Our target is a FeoA domain-containing protein from Peptococcus, or possibly one domain of it. The site is a stretch of strand with helices alongside, offering hydrophobic side chains, exposed backbone and acidic groups.

The target's sequence is MIMKRVAKPLHTCTLSELQEGALGEIVAIDNEGIFEQIGAHVGMSVIVLKRAVASLVQIGAGQLEVPKEICDHILVKPLAHAGE

We start from this nanobody: QVQLVESGGGLVQPGGSLRLSCVDSRSSSGILQMNWYRQAPGKERELVAALYIGGLTYYADSVKGRFTISRDNAKNTVYLQMRDLKPEDTAVYYCNLFLPGYIGGTPWGQGTQVTVSS

Predicted starting complex, target first:
């Protein structure tokens, strides 16, 4: 990890795969509606605050409790900086 | 500060129905998610149903097909319609909301007791 602001050679993951405390940016390549249905959109920051059956996540300025089955459909670009 | 009031609980026989209500007297705006949880004695509070701002619903596997979450915007009320109730549904039921300014959601109210016994 060279710079906090520079996008790494990207590997996207699901919100289920983002580690607790990690920061990500929501990416929608073929989003058909799951993001809109939970009030999220591409470019929003997301942080997993507590991993659980239904994880507590911060998306933008708000928080949601998002079950794994929904997290599996949310694609994120992990950012290296969490908890800082 | 937003304070939600749950009501509609009671004692019912197995197979019975109840509709729980959750009133937001402050008419909060910016709500991202409306939730019902339950907590049985000795167990952790669990998410039972959720209604997200865009219309998506979520139900725990144990209640799918039996419970329906809905909202009446004119009354600022969130409902949980429970049908085909079972003894394992016995718990105190709580609602909360997620909206900006409330870390971890709105504060827990007193809840409403649902008791299912023969």
């Amino acid at each position: 990890m060279i710079m906090k602001r520079v996008a790494k050679p990207l590997h996207t993951c699901t919100l289920s795969e983002l580690q607790e405390g990690a920061l990500g940016e929501i990416v929608a390549i073929d989003n058909e509606g799951i993001f809109e249905q939970i009030g999220a959109h591409v470019g929003m920051s997301v942080i997993v605050l507590k991993r659980a059956v239904a994880s507590l996540v911060q998306i933008g300025a708000g928080q949601l409790e998002v079950p794994k089955e929904i997290c599996d459909h949310i694609l994120v670009k992990p950012l290296a900086h969490a908890g800082e | 500060q937003v304070q939600l009031v749950e009501s509609g609980g009671g004692l019912v026989q197995p197979g019975g129905s109840l509709r729980l209500s959750c009133v937001d007297s402050r008419s909060s705006s910016g709500i991202l998610q409306m939730n019902w949880y339950r907590q049985a004695p000795g167990k952790e509070r669990e998410l039972v149903a959720a209604l997200y701002i865009g219309g998506l619903t979520y139900y725990a596997d144990s209640v799918k097909g039996r419970f329906t979450i809905s909202r009446d915007n004119a009354k600022n009320t969130v409902y949980l319609q429970m049908r085909d109730l079972k003894p394992e549904d016995t718990a105190v039921y709580y609602c909360n909301l997620f909206l900006p300014g409330y870390i971890g959601g709105t504060p827990w109210g007193q809840g409403t007791q649902v008791t299912v016994s023969s």

Numbering is sequential along each chain, with no antibody scheme. The structures and binding outcomes are all predictions, with no affinity measurements behind them. Each round mutates the best design so far, the parent, and is compared with it.

Round one makes Y52W and F98L. The binder's Tyr52, in CDR2, packs against the target's Ile38 and Ile70 and hydrogen-bonds to the Glu65 backbone. Phe98, in CDR3, rests on the target's Leu56, Gln63 and Glu65. The variant is predicted to bind much more weakly, and no reliable pose emerges. Tryptophan lacks tyrosine's hydroxyl and leucine is smaller than phenylalanine, so either could spoil the fit.

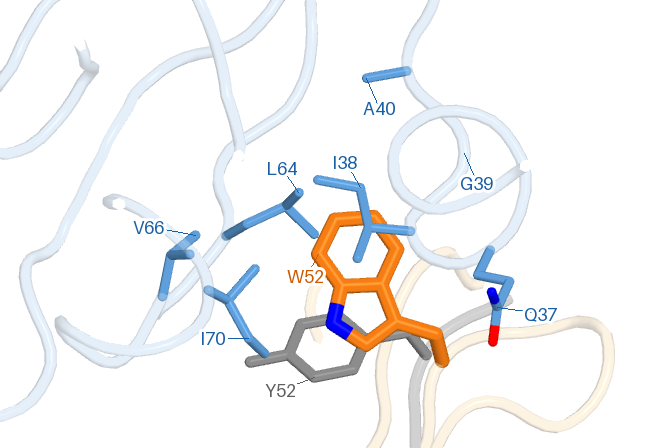
Y52W overlaid on the parent's pose, with the old side chain gray, the new one orange, and target residues including Ile38 and Ile70 blue. In every panel, a dashed line is a polar contact in that particular model; the text follows the consensus of the predictions, so the two can differ.

Round two pairs I53L with F98Y. The binder's Ile53 only grazes the target's Gln37, Ile38 and Gly39, while Phe98 lies on the strand. Predicted binding is far weaker, with no trustworthy placement. Both changes look conservative, but an added hydroxyl or a shifted branch may matter in close quarters.

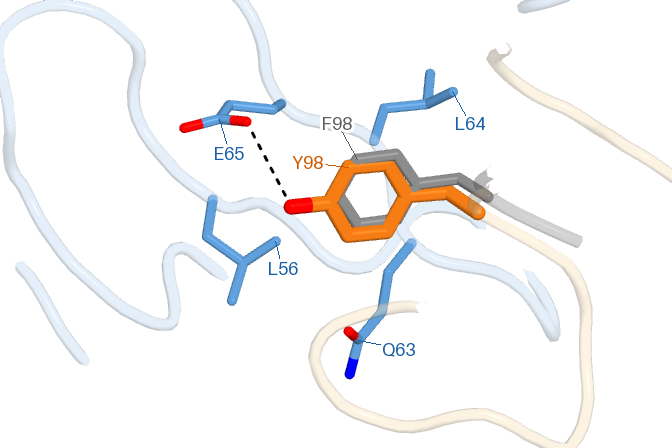
F98Y beside the target's Leu56, Gln63, Leu64 and Glu65.

Next come L32K and Y52R. Leu32, in CDR1, packs on the target's Gly62 and Leu64, and Tyr52 covers the target's isoleucines. This design is expected to bind much more weakly, and its pose is uncertain. Both mutations bring charge to largely nonpolar contacts, where shedding water is probably costly.

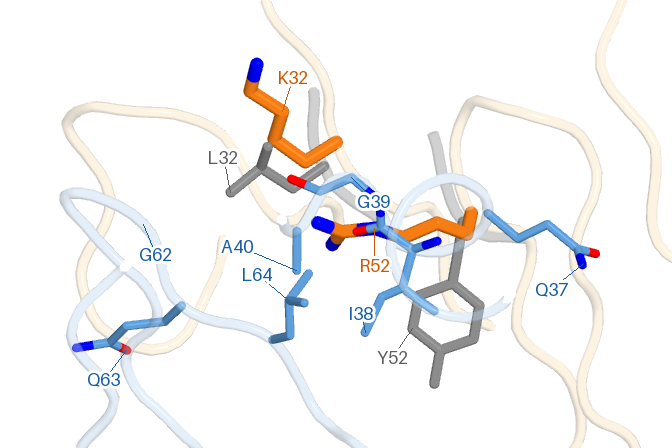
Y52R and L32K overlaid on the parent's pose, near the target's Ile38, Gly62 and Leu64.

Round four tries I53Y and I103S. The binder's Ile53 skims the target around Ile38, and its Ile103 brushes the target's Gln63. The prediction is for much weaker binding, without a dependable pose. Such light contacts do not explain the loss, though either residue might help shape its loop.

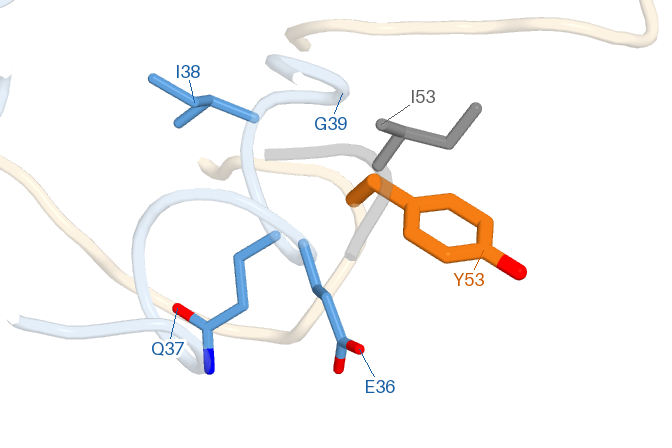
I53Y near the target's Gln37, Ile38 and Gly39.

Round five replaces Tyr52 and Tyr58 through Y52L and Y58R. The first sits on the target's Ile38 and Ile70, the second on its Pro67 and Glu69. Modelled binding weakens sharply, and the nanobody finds no convincing position. Arginine could in principle pair with the glutamate, but losing the aromatic rings may outweigh that.

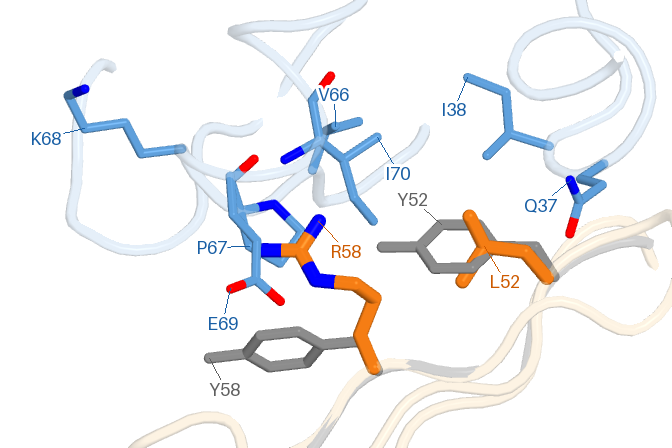
Y52L and Y58R overlaid on the parent's pose, by the target's Ile38, Pro67, Glu69 and Ile70.

In round six we have Q33K and I103Q. Gln33, in CDR1, packs on the target's Leu64 and Glu65 and hydrogen-bonds to the latter's backbone; Ile103 is peripheral. The pair is predicted to bind far more weakly, and the pose is unresolved. Lysine may seem suited to a glutamate, but the existing bond is to backbone, which a neutral amide may serve better.

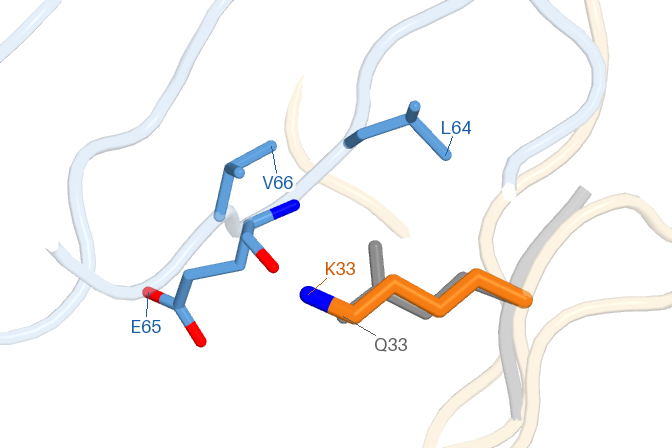
Q33K overlaid on the parent's pose, beside the target's Leu64 and Glu65.

Round seven combines Q33E and F98I, changing the binder's Gln33 and Phe98, which both contact the target's Glu65. Weaker binding is predicted, though the drop is less severe than the earlier ones. Again there is no reliable pose. The new acid could be repelled by Glu65, and branched isoleucine may fit the strand poorly.

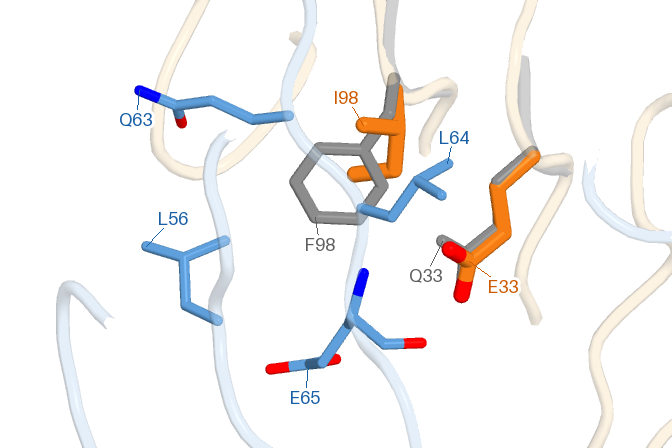
F98I and Q33E overlaid on the parent's pose, near the target's Leu56, Gln63 and Glu65.

Round eight takes Y52W with Y102W. Tyr52 links the target's helices and strand, whereas Tyr102, in CDR3, only just reaches the target's Gln63. The variant is computed to bind much more weakly and cannot be placed with confidence. Tryptophan at 52 has now fared badly with different partners, which casts suspicion on it without isolating it.

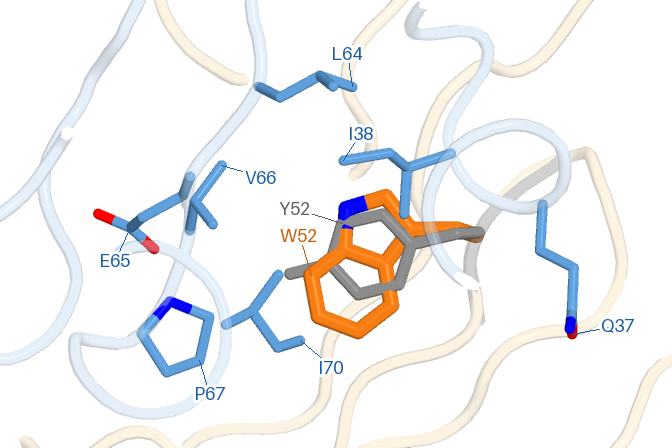
Y52W among the target's Ile38, Glu65 and Ile70.

Round nine adds side chains through G55D and G105F. The binder's Gly55 makes a backbone-to-backbone hydrogen bond with the target's Gln37, and its Gly105 lies lightly against the target's Gln63. Binding is predicted to be far weaker, with the pose in doubt. Glycine permits tight turns and close approaches, which either replacement might obstruct.

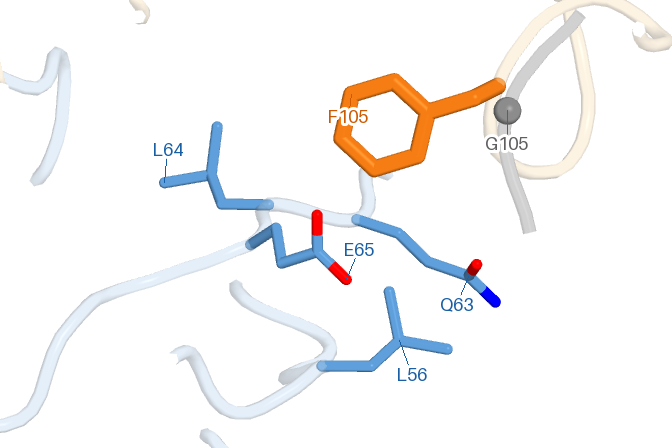
G105F overlaid on the parent's pose, near the target's Leu56 and Gln63.

Round ten brings Y52Q and Y58N, at the CDR2 tyrosines covering the target's Ile38, Ile70, Pro67 and Glu69. We get a much weaker predicted binder and no credible pose. Amides can hydrogen-bond, but they probably cannot replace the rings' broad nonpolar surfaces.

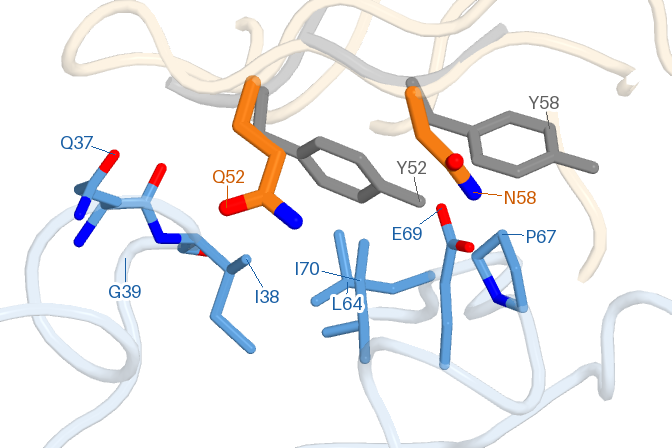
Y52Q and Y58N overlaid on the parent's pose, near the target's Ile38, Pro67, Glu69 and Ile70.

Round eleven makes S29F and P100E. Ser29, in CDR1, has no steady contact with the target, and Pro100, in CDR3, grazes the target's Ala61. This variant is predicted to bind much more tightly and becomes the parent. Neither new residue touches the target consistently, but the binder's Leu47 now packs on the target's Pro67, and its Phe98 gains the target's Leu64. Perhaps the loops settle differently, though direct contacts do not explain the gain and neither mutation can be credited alone.

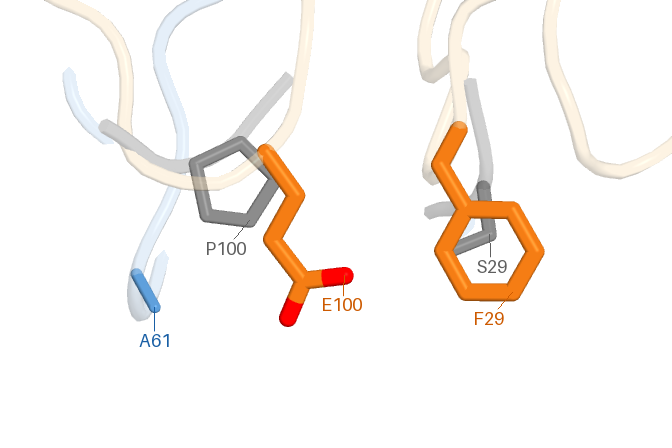
P100E and S29F, with the target's Ala61.

Round twelve applies F98N and Y102K to that parent. The binder's Phe98 covers the target's Leu56, Gln63, Leu64 and Glu65, while Tyr102 brushes the target's Gln63. Predicted binding falls steeply. Asn98 hydrogen-bonds to the target's Gln63 backbone but loses the packing, and Lys102 remains marginal. The binder's Leu56 picks up the target's Ile34. The new bond seems a poor trade for nonpolar coverage of the strand.

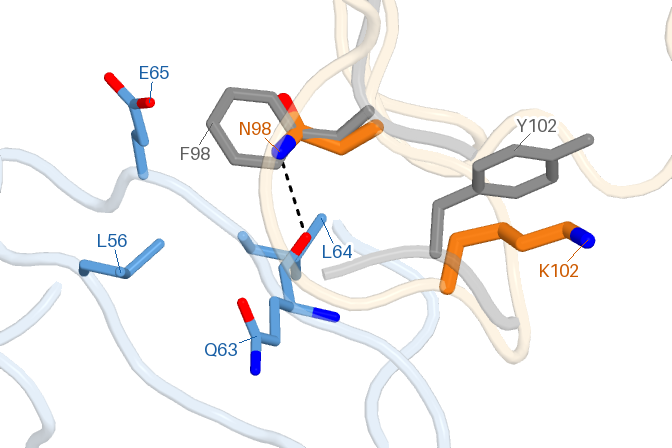
F98N and Y102K by the target's Leu56, Gln63, Leu64 and Glu65.

Round thirteen tries Q33L and L56I. Gln33 bonds to the target's Glu65 backbone. The binder's Leu56, in CDR2, packs on the target's Gln37, Ile38 and Ile70 and shares a backbone hydrogen bond with Gln37. The design is expected to bind far more weakly, and no clear pose forms. Leucine at 33 cannot make the side-chain bond, and isoleucine's branch near the backbone may disturb CDR2.

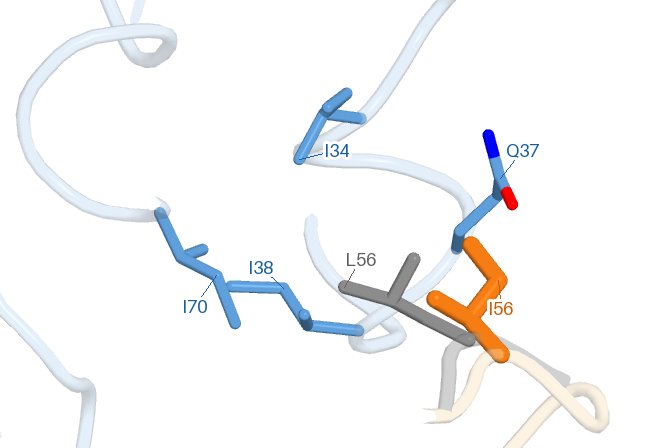
L56I overlaid on the parent's pose, against the target's Ile34, Gln37, Ile38 and Ile70.

Round fourteen joins F98Y with G104S. Phe98 spans the target's strand, and the backbone of the binder's Gly104 hydrogen-bonds to the target's Gln63. Here the prediction is much weaker binding. Tyr98 gains a hydrogen bond to the target's Glu65 but loses Leu64, and Ser104 no longer bonds to Gln63. Elsewhere, the binder's Gln33 and Leu56 reach the target's Leu64 and Ile34 respectively, and its Gly101 forms a backbone bond with the target's Ala61. These additions apparently fail to compensate, and either mutation could be responsible.

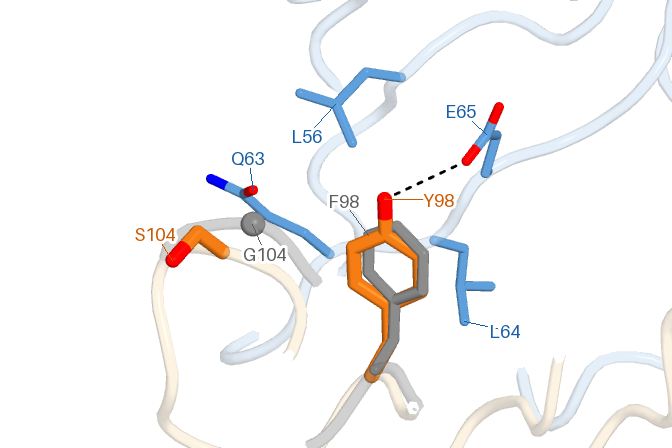
F98Y and G104S beside the target's Leu56, Gln63, Leu64 and Glu65.

Round fifteen tests Q33H and Y58K. The binder's Gln33 holds the target's Glu65, and its Tyr58 packs on the target's Pro67, Glu69 and, in this parent, Ile70. The result is predicted to bind much more weakly, with no secure pose. Histidine may miss glutamine's bonding geometry, and lysine offers the proline no flat face.

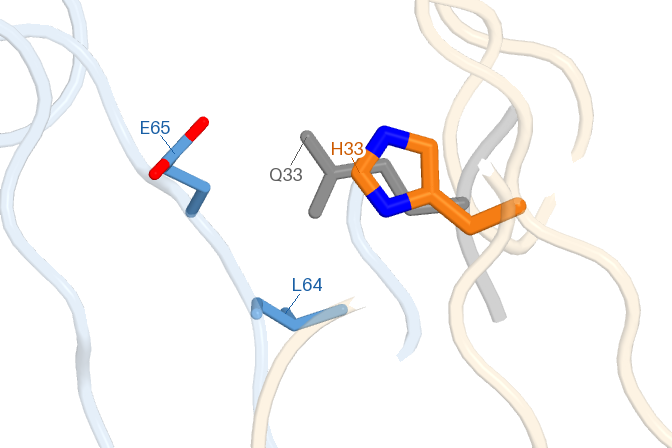
Q33H overlaid on the parent's pose, next to the target's Leu64 and Glu65.

Round sixteen makes Y58W and F98M, replacing the binder's ring over the target's Pro67, Glu69 and Ile70 and its ring over Leu56, Gln63, Leu64 and Glu65. The variant is predicted to bind more tightly, and both mutations are kept. Trp58 retains the packing on the target's Pro67 and Ile70 and hydrogen-bonds to Glu69. Met98 gives up the target's Leu56 but holds the rest. The indole plausibly combines a broad face with a donor, while flexible methionine may mould to the strand; their contributions cannot be separated.

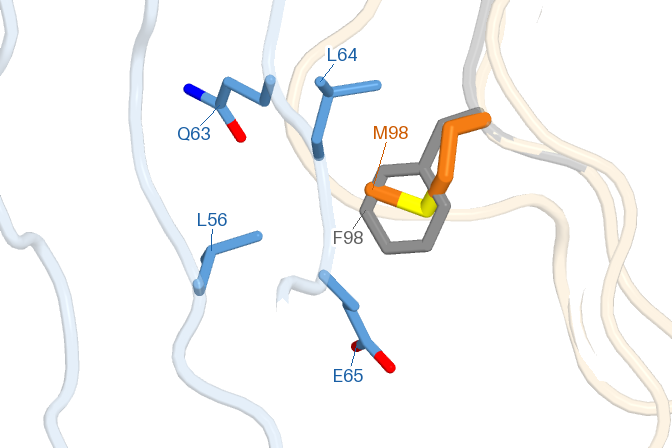
F98M against the target's Leu56, Gln63, Leu64 and Glu65.

That design is the best overall. It carries S29F, Y58W, F98M and P100E, has a confidently modelled interface, and is predicted to bind much more tightly than the start.

Its sequence is QVQLVESGGGLVQPGGSLRLSCVDSRSSFGILQMNWYRQAPGKERELVAALYIGGLTWYADSVKGRFTISRDNAKNTVYLQMRDLKPEDTAVYYCNLMLEGYIGGTPWGQGTQVTVSS

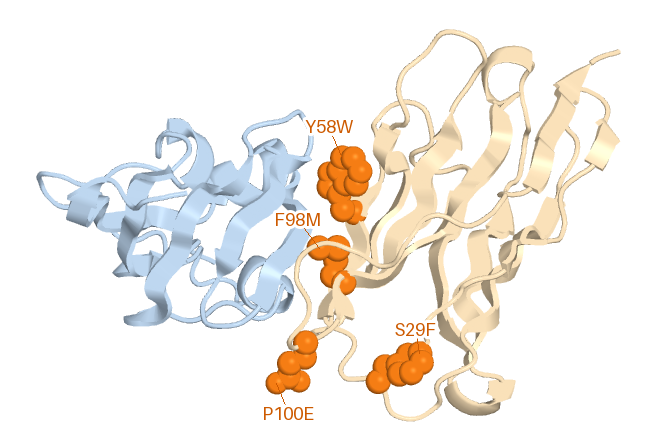
The final complex, with the target pale blue, the binder pale orange and the side chains that differ from the start as orange spheres.

So what does this target want? Every mutation came with a partner, so these preferences are inferences. Along the target's strand, the predictions favor glutamine at binder position 33 to bond with the Glu65 backbone, nonpolar methionine or phenylalanine at 98, leucine at 32, and glycine at 104 beside Gln63. Toward the target's helices, they favor tyrosine at 52, leucine at 56 and an aromatic ring at 58, with tryptophan in the best design. The binder's Gly54, Tyr37 and Lys64, never varied, supply bonds to the target's Gln37, Glu65 and Glu69 respectively. Phe29 and Glu100 are worth keeping together despite making no steady contact.

The predictions argue against replacing Tyr52 or Gln33, putting charged or small polar residues at 58, adding side chains to the loop glycines tested, and giving up nonpolar packing for an extra hydrogen bond.